# Reading a nanobody interface with a bacterial STAS/SEC14 protein

The target is a bacterial STAS/SEC14 domain-containing protein, or possibly one domain of it. The site is mostly helical, with hydrophobic side chains set among glutamates and lysines.

Target sequence: MFESEYARCEYIEKDNVVFHTWKKEAHYDDYRDPVKASLELLRDHENSVFIVDARNGFEDVPEDVEWGFKWFLPELKKTGCKIWGFILPQVCQIEGEIDLWTKEIEKNFRVIRAESYEDIVKQIGVGV

Starting nanobody: QVQLVESGGGLVQAGGSLRLSCAASGSFSDILIMGWYRQAPGKQREVVATSHGEGRLDYADSVKGRFTISRDNDKNTVDLQMNNLKPEDTADYYCRAFVRLSDDDFDTYWGQGTQVTVSS

Backbone model:
Amino acid sequence: MFESEYARCEYIEKDNVVFHTWKKEAHYDDYRDPVKASLELLRDHENSVFIVDARNGFEDVPEDVEWGFKWFLPELKKTGCKIWGFILPQVCQIEGEIDLWTKEIEKNFRVIRAESYEDIVKQIGVGV
Amino acid sequence: QVQLVESGGGLVQAGGSLRLSCAASGSFSDILIMGWYRQAPGKQREVVATSHGEGRLDYADSVKGRFTISRDNDKNTVDLQMNNLKPEDTADYYCRAFVRLSDDDFDTYWGQGTQVTVSS
């Protein structure tokens, strides 16, 4: 488990989920350190699902988007992860940010958007 | 293999307006992010405004309400309309683009810059 001022990252064994929760806006190392921690959890738990709770999410600085596309996404693909979930509020102020990531992510991952963790987990169970 | 060319800089009185333009050319499949950065003498380069391909626009707090970024995906250009200019907006302004060259091949390109001087 990883925890900082900005994020919490944990593995939920019963659901085989790496759960990444944003607590407040983060950039550069404050952003990348939690993301790297989630990647390590995904490496440690084969075929786990990646779920990001972005209800307190934020728009990324361009440098972090570029880092994510050039370095994080390729490393994520190597973990065997196939499903990426987003927990979003009903009215999403960062929809453009989520759409940017989704357009690239969906090339290799099933992307699920829901308003709660439980709703994402229900959708995952359909594909078993 | 990608070039960014800025235009539109110059000298302007405080309270005035300028419009910067940046055109991307070369060999690439698409551009994910285009934007403007600036660097004042003795300062670090900072982001001014960015435009993402899906329509998201971001602005530095210091320029919100005064600057407007716009993007033309057909021409691969990004413009920065700068209104109510202040002396602290004086800087070299640089275009930056994050580009997909091919499937999983990405890179970042910078223009050579255009000088904006705001006199009091």

Every structure and every change in binding described here comes from computation, not measurement. Residues are numbered sequentially along each chain, not by an antibody scheme.

At the start, binder L32 in CDR1 joins F98 and F106 in CDR3 around target F69. Binder I33 and T50 rest on target P62, while binder R56, R96 and R100 pair with target glutamates. Each mutant is made from the running best, initially this design, and compared with it.

## F98R and F106V

Q: What happens when two CDR3 phenylalanines become arginine and valine?

A: With F98R and F106V, computed binding drops steeply. Binder F98 lies against target E66, F69 and K70, and F106 also meets F69. The mutant cannot be placed reliably, so its contacts are unknown, but losing both rings probably strips the cover from F69.

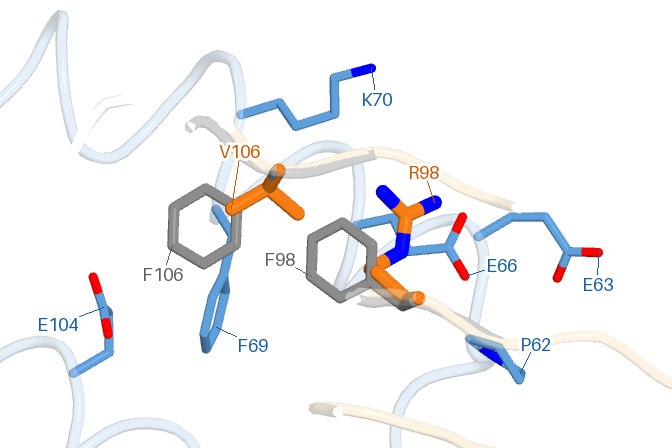
F98R and F106V laid onto the earlier pose near target E66, F69 and K70, with old side chains gray, new ones orange and target residues blue. These views use one predicted model apiece and draw its polar contacts as dashes; the text follows the consensus of the predictions, so the two can differ.

## F98H and F106Y

Q: What if both positions keep a ring, but a more polar one?

A: F98H with F106Y is expected to give a much weaker binder. No dependable pose emerges. Histidine and tyrosine bring groups that are costly to bury without partners, so aromatic character alone may not satisfy the surface around target F69.

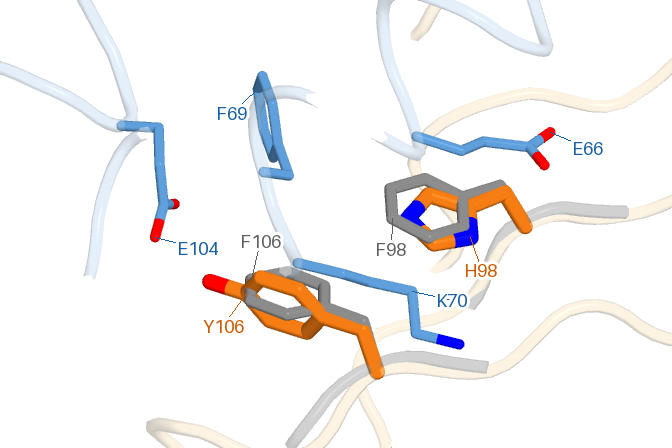
F98H and F106Y laid onto the earlier pose, beside target E66, F69 and K70.

## R100D and F106D

Q: How does CDR3 fare with two more aspartates?

A: The R100D, F106D mutant underperforms badly in silico. In the running best, binder R100 forms a salt bridge with target E104, though it also sits near target K107. The mutant's placement is uncertain, but D100 might repel E104, and D106 would put a charge where a ring covers target F69.

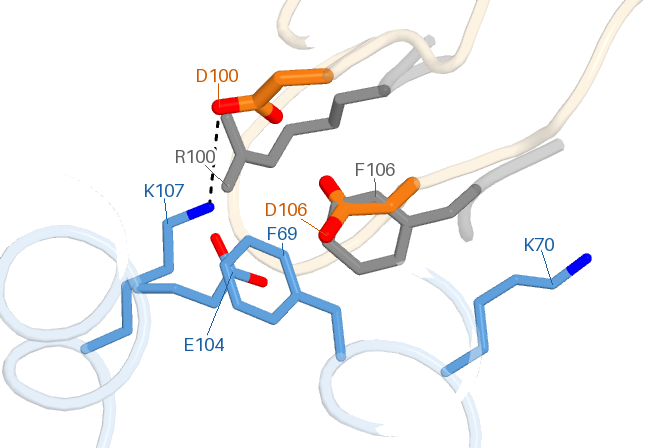
R100D and F106D with target F69, E104 and K107.

## L32I and D58V

Q: What comes of reshaping a CDR1 leucine and removing a CDR2 charge?

A: Computed binding goes up with L32I and D58V, and both are carried forward. Binder I32 keeps leucine's contact with target F69. Binder D58 sits near the similarly negative target E59, whereas V58 only grazes it. Elsewhere, binder H52 gains contact with target P62, and binder F106 with target K70. Relief of repulsion is a plausible cause, though neither mutation is tested alone.

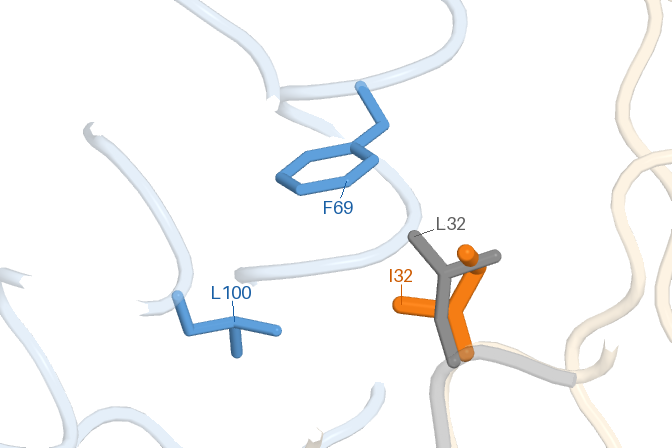
L32I with target F69 and L100.

## T50I and G53K

Q: Suppose CDR2 takes an isoleucine and a lysine. What follows?

A: T50I with G53K is predicted to be harmful. Binder position 50 touches target P62 either way. Binder G53 hardly reaches target L100, while K53 brings a positive charge close to target K103. That repulsion may contribute, as may the lost packing of binder H52 on target P62 and binder F98 on target K70.

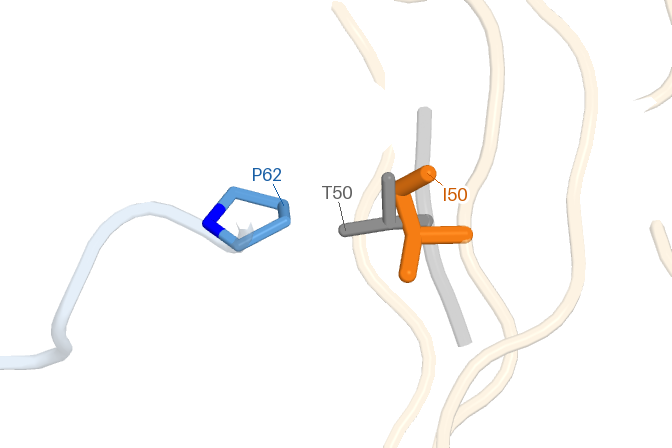
T50I with target P62.

## T50V and H52L

Q: What about valine and leucine in place of two polar CDR2 residues?

A: The T50V, H52L mutant outperforms in silico and becomes the running best. Binder V50 stays on target P62. Where H52 meets only P62, L52 spreads across target P62, V65 and L100, and binder I33 gains contact with target E66. Leucine seems well matched to this nonpolar patch, although valine may share the credit.

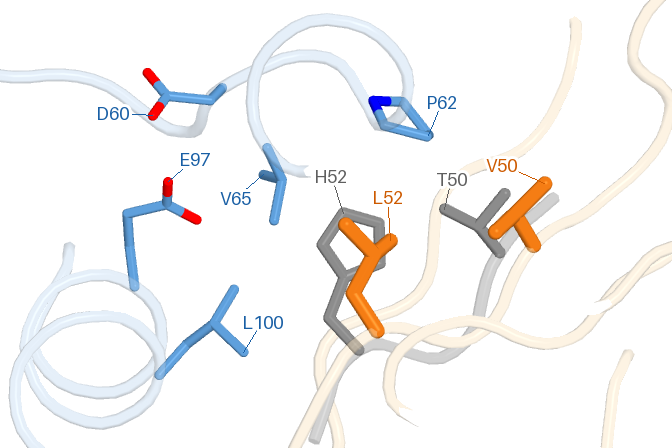
H52L and T50V with target P62, V65 and L100.

## I32F and R100Q

Q: How do a ring in CDR1 and a neutral amide in CDR3 compare?

A: I32F and R100Q send computed binding down. Binder F32 keeps the contact with target F69 and extends to target E104. Binder Q100 replaces arginine's repulsion of target K107 with a hydrogen bond, but gives up the salt bridge to E104. Binder I33 also leaves target P62. The losses apparently outweigh the gains.

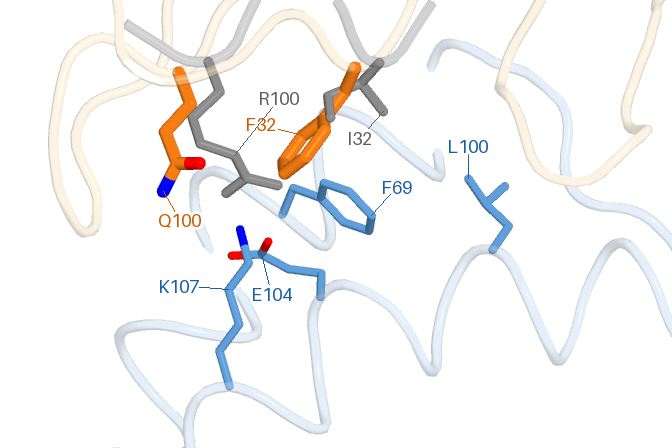
I32F and R100Q with target F69, E104 and K107.

## F98S and D104E

Q: What if one CDR3 side chain shrinks while another lengthens?

A: With F98S and D104E, the nanobody is expected to be a weaker binder. Binder S98 hydrogen-bonds to target E66 but lacks the ring's contact with target F69. The longer acid at binder position 104 only brushes target K77, losing aspartate's salt bridge. Either loss could matter, and keeping a charge does not guarantee keeping its partner.

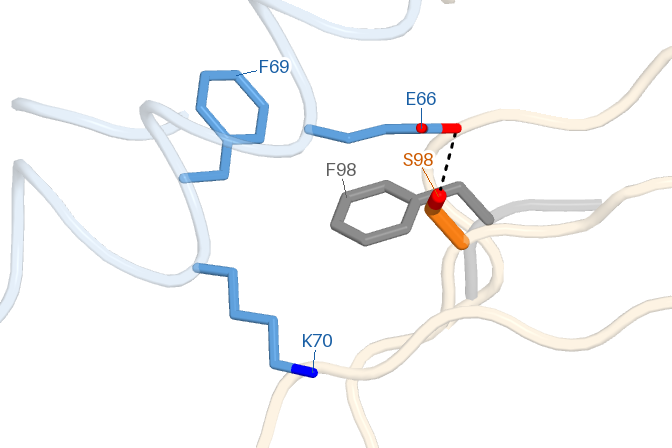
F98S with target E66, F69 and K70.

## L52R and F98W

Q: What do arginine in CDR2 and tryptophan in CDR3 do together?

A: L52R with F98W is predicted to be very harmful. Binder R52 abandons leucine's nonpolar patch for target E59, E97 and the D60 backbone. Binder R56 loses its own links to E97 and D60, which suggests that the arginines compete. Binder W98 still meets target E66 and F69, but the salt bridge from binder D104 to target K77 disappears.

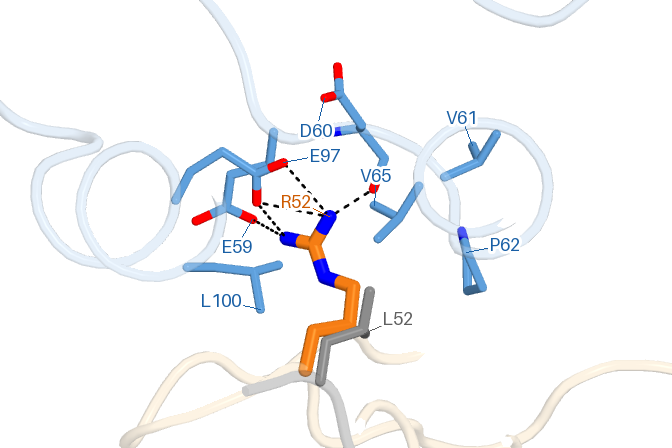
L52R with target E59, D60, P62, V65, E97 and L100.

## R56K and F98Y

Q: How does the interface respond to two conservative swaps?

A: Computed binding falls sharply with R56K and F98Y. In CDR2, binder R56 bridges target E59 and E97 and hydrogen-bonds to the D60 backbone. Lysine may not span those partners, and tyrosine adds a hydroxyl to the ring that lies on target E66 and F69. Without a trustworthy pose, both ideas remain conjecture.

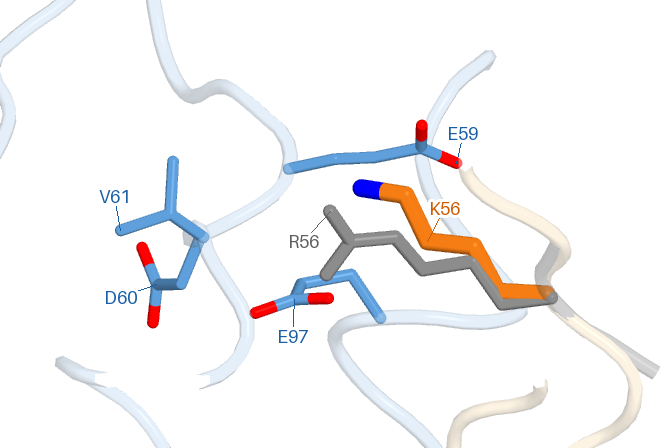
R56K laid onto the earlier pose, near target E59, D60 and E97.

## I32G and R100F

Q: What if CDR1 gives up a side chain and CDR3 acquires a ring?

A: The I32G, R100F mutant underperforms by a wide margin in silico. It has no reliable placement. Glycine presumably forfeits the packing of binder I32 on target F69, and phenylalanine cannot reproduce the salt bridge from binder R100 to target E104.

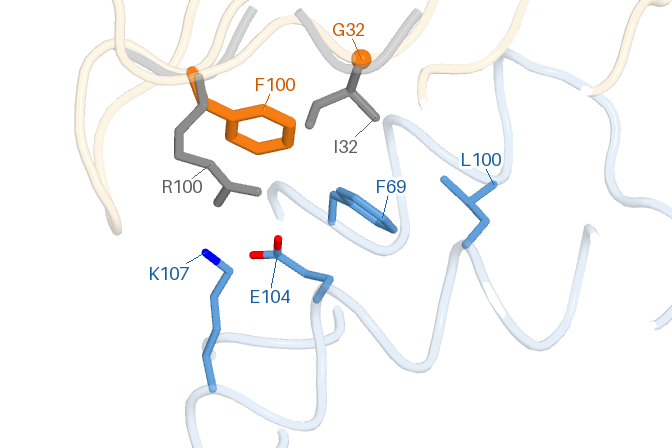
I32G and R100F laid onto the earlier pose, near target F69, E104 and K107.

## L52F and F98N

Q: And if a phenylalanine appears in CDR2 as one leaves CDR3?

A: A far weaker binder is expected from L52F and F98N. Like leucine, binder F52 covers target P62, V65 and L100. Binder N98 retains target E66 but loses F69. That loss is the visible suspect, though a poorer fit of the bulkier F52 cannot be excluded.

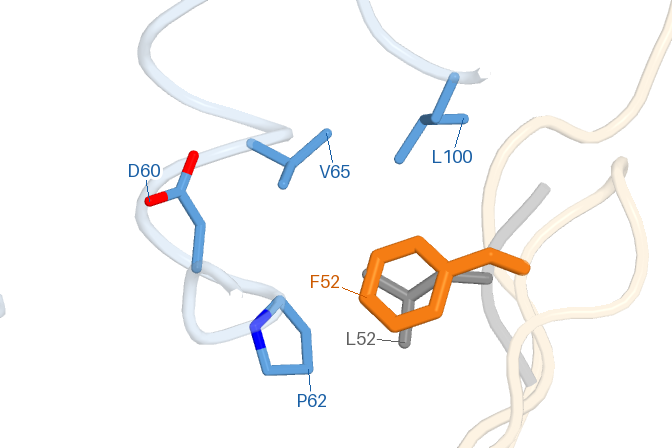
L52F with target P62, V65 and L100.

## I32F and F98G

Q: What happens when the ring goes to CDR1 instead, with glycine left in CDR3?

A: I32F with F98G is predicted to be strongly harmful. Binder G98 makes no lasting contact, while F32 keeps target F69 and adds E66, the very residues that F98 covers. Binder I33 also loses target P62. Touching the same residues from another loop seems to be no substitute.

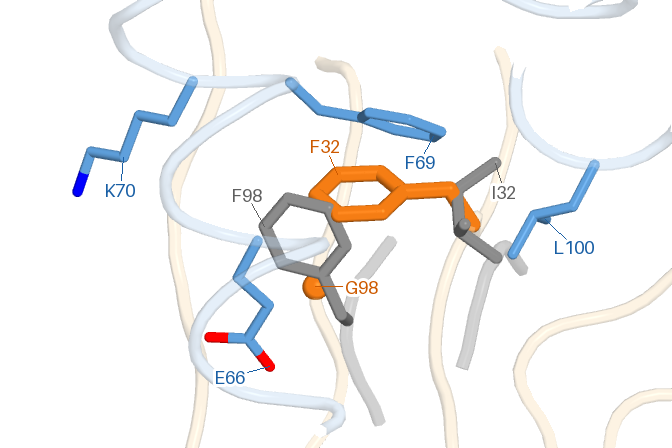
I32F and F98G with target E66, F69 and K70.

## L52R and F98L

Q: How does arginine at binder position 52 do alongside leucine at 98?

A: L52R and F98L take computed binding far down. Binder L98 preserves contact with target E66 and F69 and reaches K70. Binder R52 keeps target L100 but leaves P62 and V65, pairs with E59, and again takes E97 and the D60 backbone from binder R56. Its polar contacts thus look largely borrowed, and paid for with nonpolar packing.

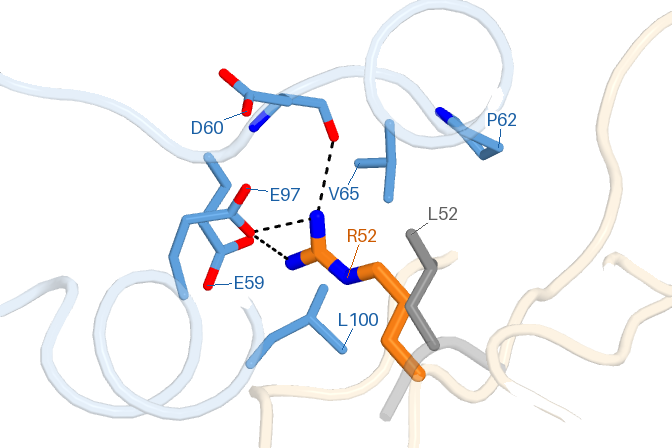
L52R with target E59, D60, E97 and L100.

## F98W and F106H

Q: What about a larger ring at binder position 98 and a smaller one at 106?

A: In silico, F98W with F106H underperforms severely. Both original phenylalanines touch target F69, and the mutant yields no credible pose. The altered size and polarity may disturb that cluster, but there are no new contacts to confirm it.

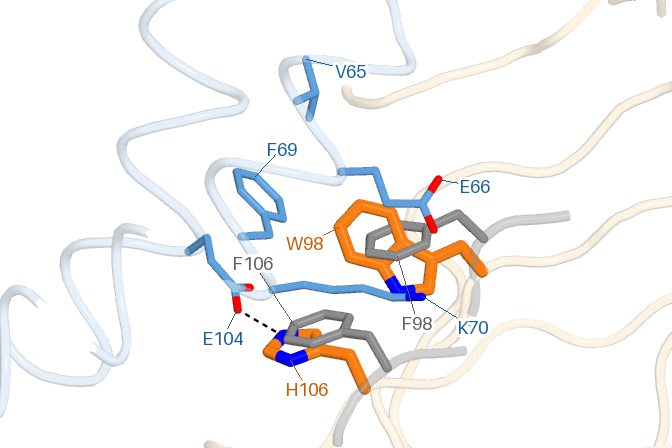
F98W and F106H with target E66, F69 and K70.

## R96E and F98N

Q: What follows from reversing a CDR3 charge and placing asparagine nearby?

A: R96E and F98N are expected to make a much weaker binder. Binder R96 forms a salt bridge with target E66, whereas E96 confronts it with another negative charge. Binder N98 again touches E66 without reaching target F69. Repulsion and lost packing probably both contribute.

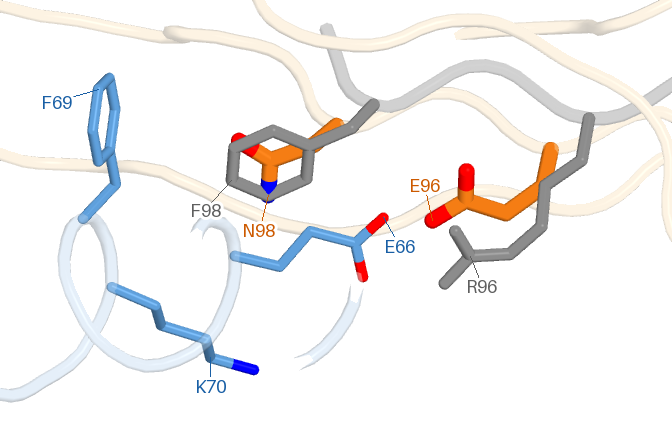
R96E and F98N with target E66, F69 and K70.

## V50T and R56F

Q: What if CDR2 regains its threonine and trades arginine for phenylalanine?

A: V50T with R56F is predicted to be helpful, and both mutations are kept. Binder T50, like valine, rests on target P62. Binder F56 gives up arginine's salt bridges and backbone hydrogen bond, and instead lies against target E59, I94, G96 and E97. Binder V58 now packs against E59, while L52 loses target P62. Glutamates have nonpolar stems, so broad packing by a ring may repay the lost charge pairs, though R56F is not tested alone.

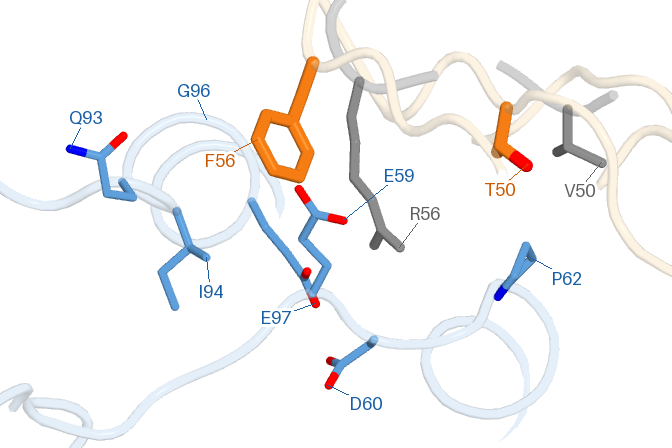
R56F and V50T with target E59, P62, I94, G96 and E97.

## The resulting design

The overall best carries L32I, H52L, R56F and D58V, with position 50 back at threonine. It is expected to be a far stronger binder than the starting nanobody, and its interface is modelled with confidence.

Final sequence: QVQLVESGGGLVQAGGSLRLSCAASGSFSDIIIMGWYRQAPGKQREVVATSLGEGFLVYADSVKGRFTISRDNDKNTVDLQMNNLKPEDTADYYCRAFVRLSDDDFDTYWGQGTQVTVSS

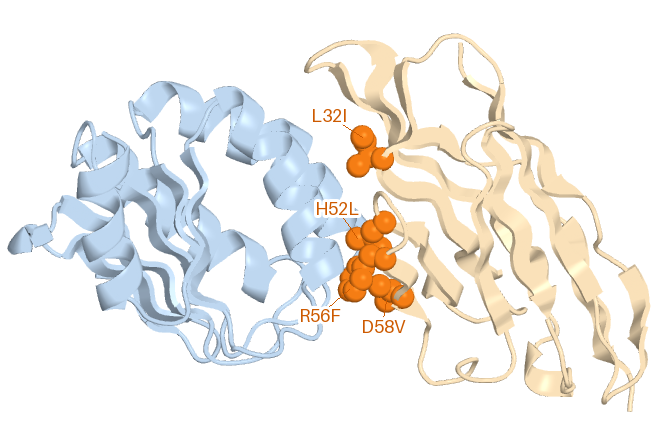
The whole final complex, with the target pale blue, the binder pale orange and side chains that differ from the start as orange spheres.

## What this target wants

The predictions favor hydrophobic cover for target F69, supplied by an aliphatic side chain at binder position 32 and phenylalanines at 98 and 106. Every mutant that replaces either ring underperforms in silico, although each carries a second mutation.

In CDR2, they favor leucine at 52 against target L100, phenylalanine at 56 against target E59, I94, G96 and E97, and uncharged valine at 58 beside E59. Threonine and valine both appear acceptable at binder position 50, against target P62.

Around these patches, the favored design keeps salt bridges from binder R96, R100, D104 and D107 to target E66, E104, K77 and K70, respectively. Binder Y37, in the framework, and T108 add hydrogen bonds to target E63 and E66; like D107, they are never varied.

The predictions argue against placing like charges beside target E59, E66 or K103, against arginine at binder position 52, and against small or polar replacements around target F69. Acidic as this site is, its computed preference is for nonpolar packing supported by well-placed charge pairs.